# Fitting a minibinder to a GFA family protein

The site on this GFA family protein from Gammaproteobacteria posed a mixed chemical problem. A leucine-rich helix and nonpolar strand residues offered surfaces to bury, while neighboring loops presented serines and charges of both signs. A binder had to cover the greasy parts without stranding polar groups away from water.

Target sequence: MSSKYGGCACGSVRYKVSGNPLSVHACHCTDCQTLSGSAFGLSMLLNAADIELTRGEPGINDFTASRDRMLRHYCPDCGVALWFSSPGDSSIVAVKPGTLDDTSSLRPIAHMWVRSAQPWLQLGDDVPVFQEQPTLAELLELAKKAGFG

Starting binder, 82 residues: MSRKERAIARLRERMEELGVEDSVEAIEQRLLASPDYSEEDYDRMIDEYEEFFREYREYRRENGEPDFSPEELLVLMSMRFF

Co-folded model of the target and the binder:
């Protein structure tokens, strides 16, 4: 597949993504609203080996929000979050795909934590929605519909 | 043994106790590729893997044979945290 490029708002940190994303999903929890400063957080999951820096170097915030400790990789100059990783498992990273140069093909496969979604949103009927964090059973049913297996 | 080697050994033991050994190799490869973490971070990671695969085992018991690879399960696990 063709490579995609992205970066922060000021141009100081740039990256390249090779290969296809493992998943894209939206989380409407209040932490994701706060972290994104927006209606929800969109996450594009990638193998860490598939992302590489092409300019600059992100800073890292190591913090805990609600129940999850996470590493936020951000531009030290403009503050834009580029991707998140887990301190305990960094082999999969969650890119903030709004930082890609071309966002025209982004489509989430699910919406999570919709019980706290901003009420003006209309999410449509074409992908599953979950009121809170999906259970494992719900994730496995999602995977069947999405064609993982 | 290093902290990473001890963590991998503990993880293997717990996954074998759960009867989900077929997923262990994928998880071990992820841990081998990751940075070194504190003992506390490894303990938390192992607990998270165990909780996820305990739920998966119960799903299999209730719903029959699953078709998902260990790698697909790790993606689903990651969706719960990001």
């Amino acid at each position: 597949m063709s490579s995609k490029y992205g970066g922060c708002a000021c141009g100081s940190v740039r990256y390249k993504v090779s290969g296809n994303p493992l998943s894209v999903h939206a989380c409407h929890c209040t932490d994701c609203q706060t972290l994104s400063g927006s209606a929800f957080g969109l996450s594009m999951l990638l193998n860490a080996a598939d992302i590489e820096l092409t300019r600059g170097e992100p800073g890292i915030n190591d913090f805990t929000a609600s129940r999850d400790r996470m590493l936020r990789h951000y531009c030290p100059d403009c503050g834009v979050a580029l991707w998140f990783s887990s301190p305990g498992d960094s082999s999969i990273v969650a890119v903030k795909p709004g930082t890609l140069d071309d966002t025209s093909s982004l489509r989430p496969i699910a919406h999570m934590w919709v019980r706290s979604a901003q009420p003006w949103l209309q999410l449509g009927d074409d992908v599953p929605v979950f009121q809170e964090q999906p259970t494992l059973a719900e994730l496995l049913e999602l995977a069947k519909k999405a064609g993982f297996g | 043994m290093s902290r990473k080697e001890r963590a991998i050994a503990r993880l293997r033991e717990r996954m074998e106790e759960l009867g989900v050994e077929d997923s262990v190799e994928a998880i071990e490869q992820r841990l081998l590729a990751s940075p070194d973490y504190s003992e506390e971070d490894y303990d938390r990671m192992i607990d998270e893997y165990e909780e996820f695969f305990r739920e998966y085992r119960e799903y299999r018991r209730e719903n029959g044979e699953p078709d998902f690879s260990p790698e697909e399960l790790l993606v689903l696990m990651s969706m719960r945290f990001f």

All structures and binding effects described here were computed, and none was measured. Each mutant was made from the best design so far, called the baseline, and compared with it.

## 1. Position 71

Changing E to N at position 71 lowered predicted affinity. This glutamate in the binder's fourth helix had no steady target contact, yet the mutant could not be placed reliably on the target. The contacts did not explain the loss, and the baseline stood.

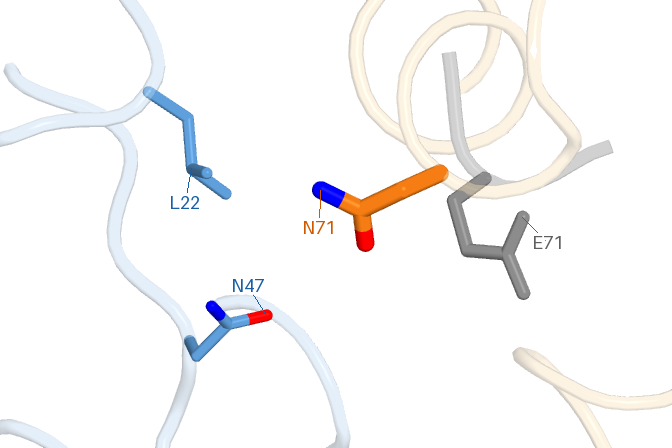
E to N at position 71 near target L22 and N47, with the old side chain gray, the new one orange and target residues blue. In every panel, a dashed line is a polar contact in that particular model; the text follows the consensus of the predictions, so the two can differ.

## 2. Position 82

With F to N at position 82, predicted affinity fell. The binder's terminal phenylalanine had rested against target L45, F84, S85, S86 and A94, its backbone hydrogen-bonded to target S43. The mutant's binding mode was uncertain, probably because a small amide could not replace the ring on this largely nonpolar patch.

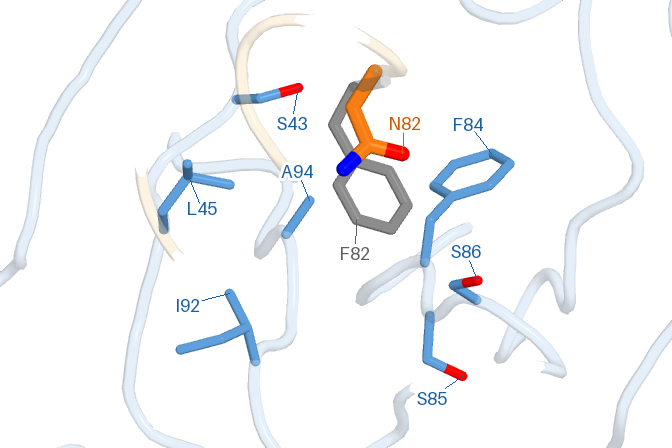
F to N at position 82, with target S43, L45, F84 and A94.

## 3. Position 76

Replacing L with A at position 76 raised predicted affinity. The leucine, in the fourth helix, had contacted target L139, L140 and A143; alanine kept both leucines. Binder V75 now reached target A143 and binder M79 reached target L142, while binder F68 and E72 gave up some packing. A smaller side chain may have let the helices settle together better. This mutant became the baseline.

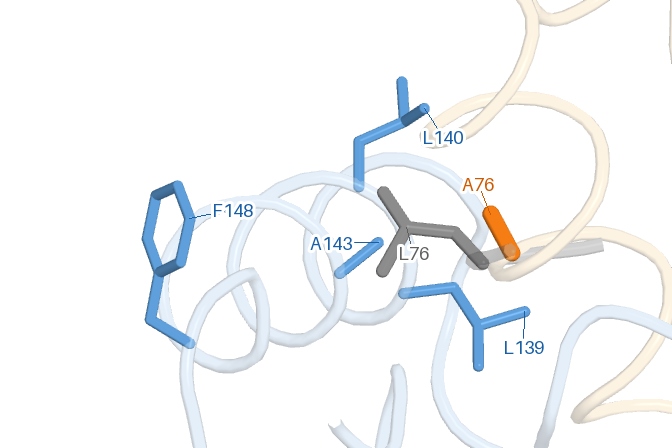
L to A at position 76, with target L139, L140, A143 and F148.

## 4. Position 82

On the new baseline, F to N at position 82 again reduced predicted affinity. Asparagine retained contact with target L45 but lost F84, S85, S86 and A94, along with a backbone hydrogen bond, here to target H25. That supported the idea that the ring's broad surface was needed.

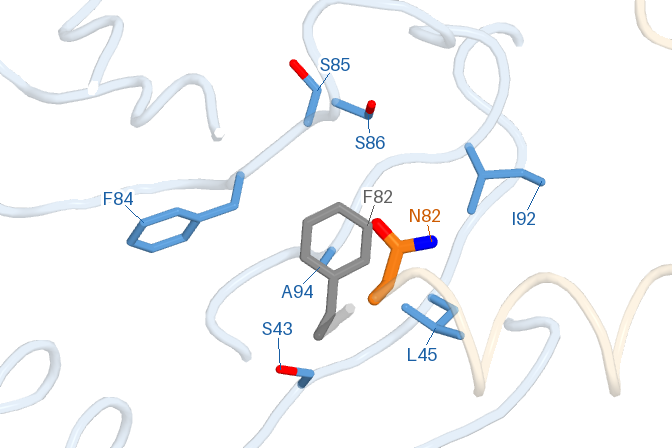
F to N at position 82, with target L45, F84, S85, S86 and A94.

## 5. Position 55

Predicted affinity dropped sharply with E to Y at position 55. The glutamate, in the binder's third helix, had only grazed target L136, and the mutant had no dependable bound structure. An aromatic ring beside a leucine might seem attractive, but so faint a contact left the large loss unexplained.

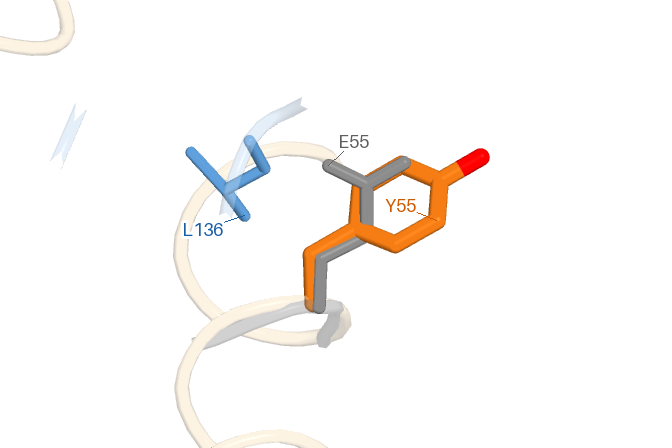
E to Y at position 55, with target L136.

## 6. Position 71

Mutating E to W at position 71 brought predicted affinity down. In this baseline the glutamate lay against target L22; with tryptophan, the binder's placement was unclear. Both a small amide and a large ring had now fared worse, suggesting that the lost negative charge mattered more than size.

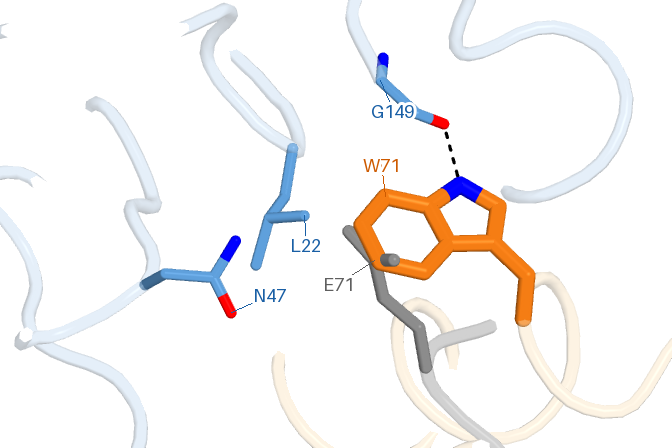
E to W at position 71, with target L22, N47 and G149.

## 7. Position 79

The mutation M to L at position 79 caused a steep fall in predicted affinity. From the fourth helix, methionine had reached target H25, M112, L139 and L142, bridging the strands and the helix. No trustworthy complex emerged for the mutant. Leucine is also hydrophobic, but its shorter, branched shape probably could not fit the same space.

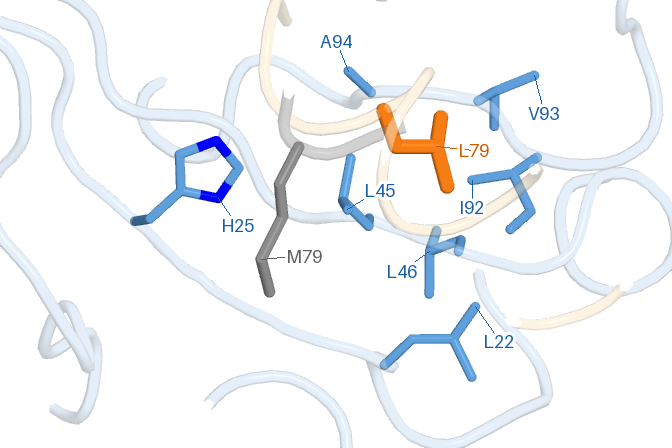
M to L at position 79, laid onto the earlier design's pose, with target L22, H25, L45 and I92.

## 8. Position 56

Y to N at position 56 lowered predicted affinity greatly. The tyrosine, in the third helix, had only lightly touched target L136 and L140, yet the mutant's docking became uncertain. Those contacts alone hardly explained the loss; the ring may also have supported the binder's own packing.

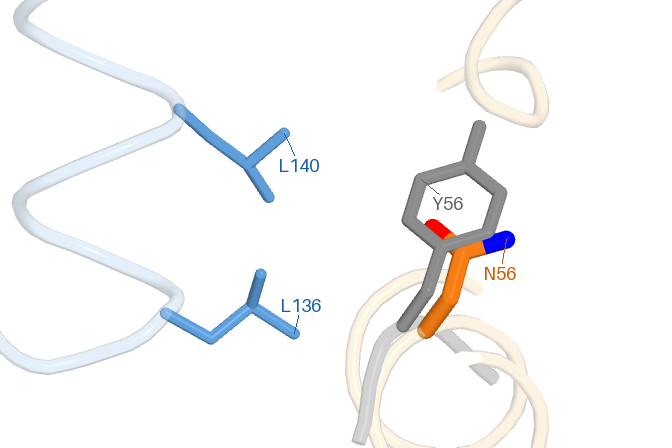
Y to N at position 56, laid onto the earlier design's pose, with target L136 and L140.

## 9. Position 52

Predicted affinity declined with F to Y at position 52. Both rings sat against target L136 from the third helix, and binder L74 gained contact with target I92. No lost contact accounted for the decline, though the added hydroxyl may have been costly to bury in nonpolar surroundings.

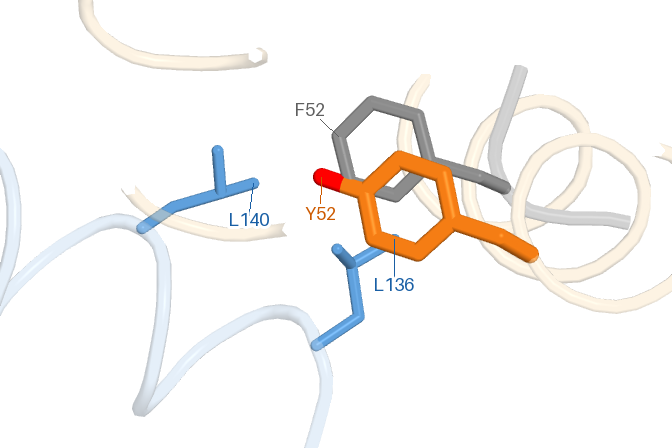
F to Y at position 52, with target L136 and L140.

## 10. Position 75

Exchanging V for N at position 75 sent predicted affinity far lower. Valine, in the fourth helix, had nestled against target L22 and A143, whereas the mutant had no convincing placement. Those nonpolar side chains could offer an amide no hydrogen bonds, and asparagine also tends to weaken helices.

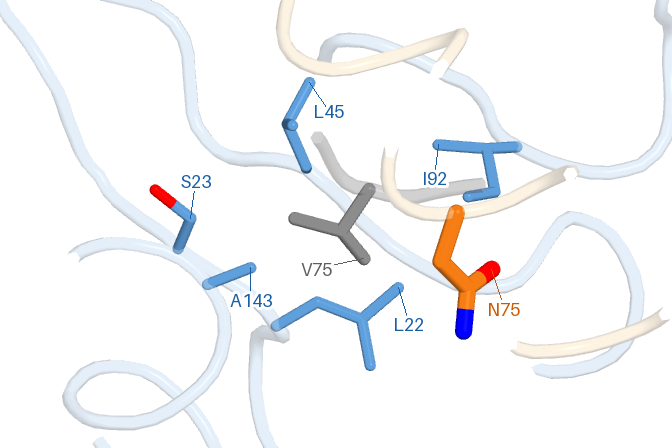
V to N at position 75, laid onto the earlier design's pose, with target L22, L45 and A143.

## 11. Position 81

With F to K at position 81, predicted affinity rose substantially. The phenylalanine, at the end of the fourth helix, had merely brushed target D68 and M70. Lysine lay against target S86 and hydrogen-bonded to it. Binder L31, Y37 and D41 also gained packing on target D89, G88 and P87, respectively, although binder R30 lost a hydrogen bond to target S91.

A flexible, positively charged donor apparently suited this polar, partly acidic region better than a ring. The mutant was carried forward as the baseline.

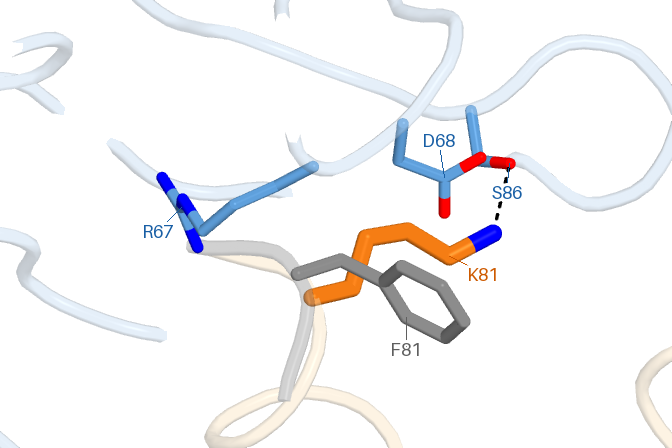
F to K at position 81, with target R67, D68 and S86.

## 12. Position 68

F to Y at position 68 left predicted affinity essentially unchanged. Either ring, in the loop before the fourth helix, contacted target L140 and K144, and binder E55 picked up packing on target L136. The hydroxyl could plausibly remain in water here. The baseline kept phenylalanine.

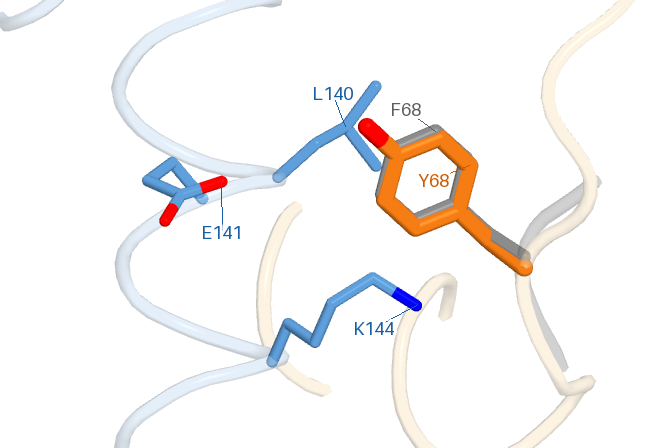
F to Y at position 68, with target L140, E141 and K144.

## 13. Position 81

Predicted affinity fell when K was changed to N at position 81. Asparagine lost the hydrogen bond to target S86 and only skimmed D68, M70 and S86. A new backbone hydrogen bond from binder D67 to target K144 did not compensate. Polarity alone seemed insufficient; lysine's reach, charge or both probably mattered.

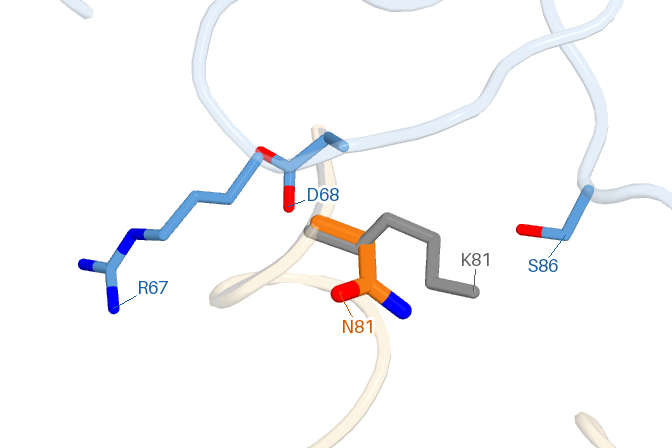
K to N at position 81, with target R67, D68 and S86.

## 14. Position 56

Substituting Y with W at position 56 decreased predicted affinity. Both rings contacted target L140, but the distant interface shifted. Binder L31 lost target D89, and binder Y37 and D41 lost target P87, despite new contacts from binder R30, Y37 and M45. The larger ring may have nudged the binder out of position. With asparagine also worse, tyrosine appeared to be a good fit.

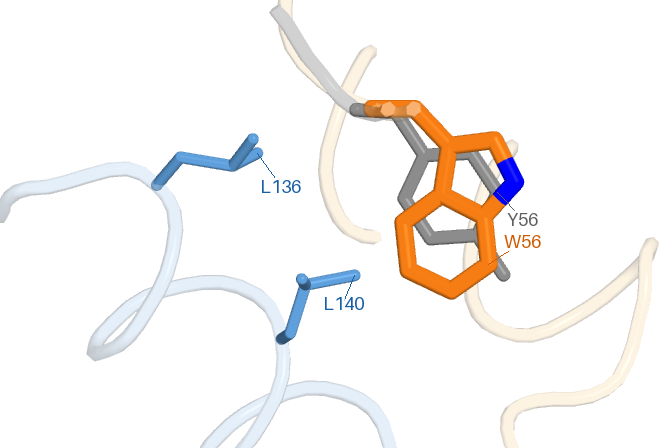
Y to W at position 56, with target L136 and L140.

## 15. Position 44

R to Y at position 44 increased predicted affinity. The arginine, in the third helix, had pressed against target R69, putting positive charges together. Tyrosine kept that packing, added target P87 and hydrogen-bonded to the backbone of target R69.

Binder E48 gained a hydrogen bond to target S86, and binder K81 gained one to the target R69 backbone. These gains and the relieved repulsion presumably outweighed binder D41 approaching the like-charged target D62 and binder M79 losing target A143. This mutant became the baseline.

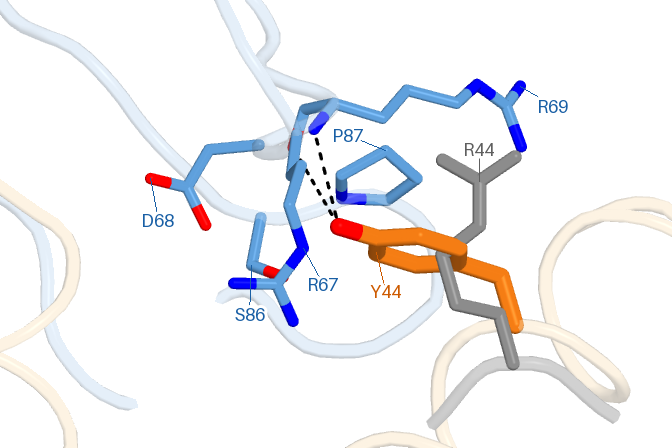
R to Y at position 44, with target R69, S86 and P87.

## 16. Position 31

Predicted affinity held steady with L to I at position 31. Leucine, in the second helix, had leaned on target D89, while isoleucine only grazed G88 and D89. Binder M45 gained contact with target D89, perhaps making up the difference. The baseline was retained.

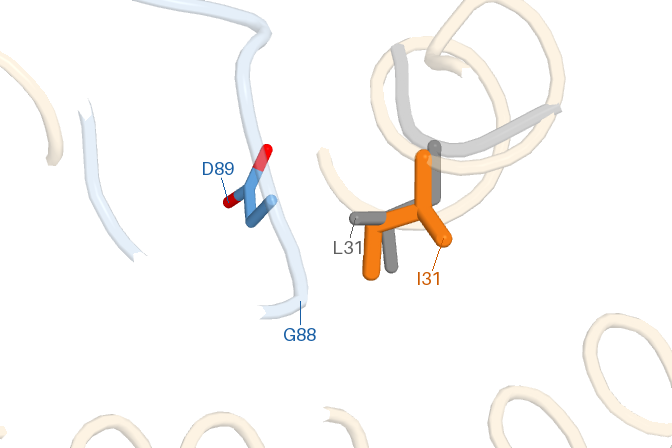
L to I at position 31, with target G88 and D89.

## 17. Position 74

Changing L to Q at position 74 made no appreciable difference to predicted affinity. Leucine had sat at the fringe of target I92, and glutamine was similarly loose against target D89, S91 and I92. This fourth-helix position seemed peripheral enough to accept either chemistry, and leucine stayed.

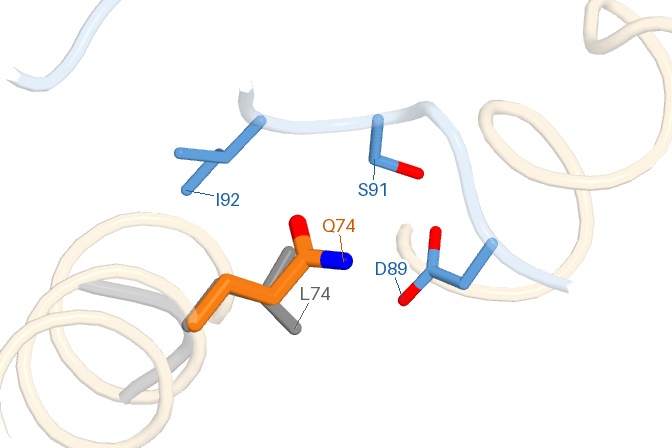
L to Q at position 74, with target D89, S91 and I92.

## 18. Position 71

After E to D at position 71, predicted affinity stayed level. Glutamate had contacted target L22 and hydrogen-bonded to target N47, while aspartate made no lasting contact, so those interactions appeared dispensable. Only the replacement that preserved the negative charge had been tolerated here, though the contacts did not reveal why. The baseline was unchanged.

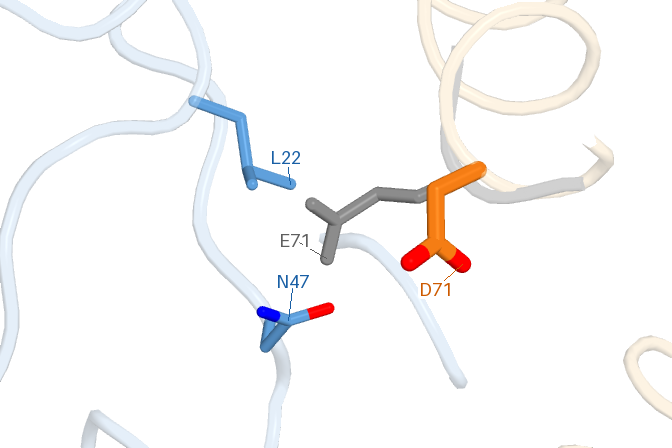
E to D at position 71, with target L22 and N47.

## The resulting design

The best design was mutant 15, combining L to A at position 76, F to K at position 81 and R to Y at position 44. Its predicted affinity was far above the starting design's, and its interface was modelled with confidence.

Final sequence: MSRKERAIARLRERMEELGVEDSVEAIEQRLLASPDYSEEDYDYMIDEYEEFFREYREYRRENGEPDFSPEELLVAMSMRKF

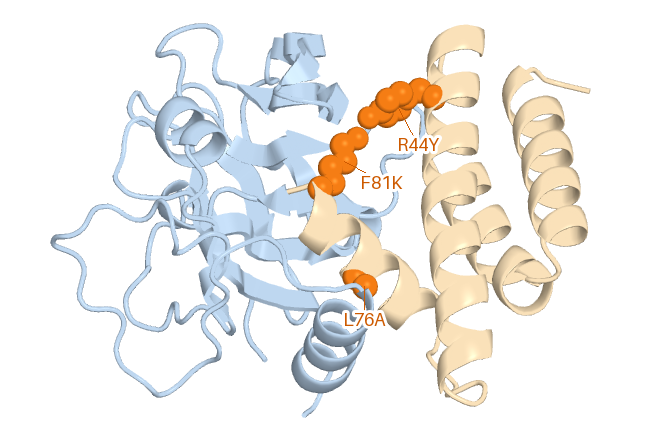
The final complex, with the target pale blue, the binder pale orange and side chains that differ from the start as orange spheres.

## What this target wants from a binder

The predictions favored a closely fitted nonpolar center. Binder V75 covered target L22 and A143, flexible M79 bridged strands and helix, and aromatic F82 rested beside target F84 and A94. At binder position 76, small alanine suited the target helix better than leucine. Binder F52, Y56 and an aromatic residue at 68 lined the face formed by target L136, L140 and K144.

Toward the target's polar loops, the predictions favored side chains able to both pack and hydrogen-bond: lysine at binder position 81 against target S86, and tyrosine at 44 against target R69 and P87. They also favored keeping glutamate at binder position 55 and an acidic residue at 71, while 31 and 74 tolerated the replacements tried.

The changes to avoid, by these predictions, were asparagine at binder positions 56, 75, 81 or 82, leucine at 79, an added hydroxyl at 52, extra bulk at 56 and a positive charge at 44, beside target R69.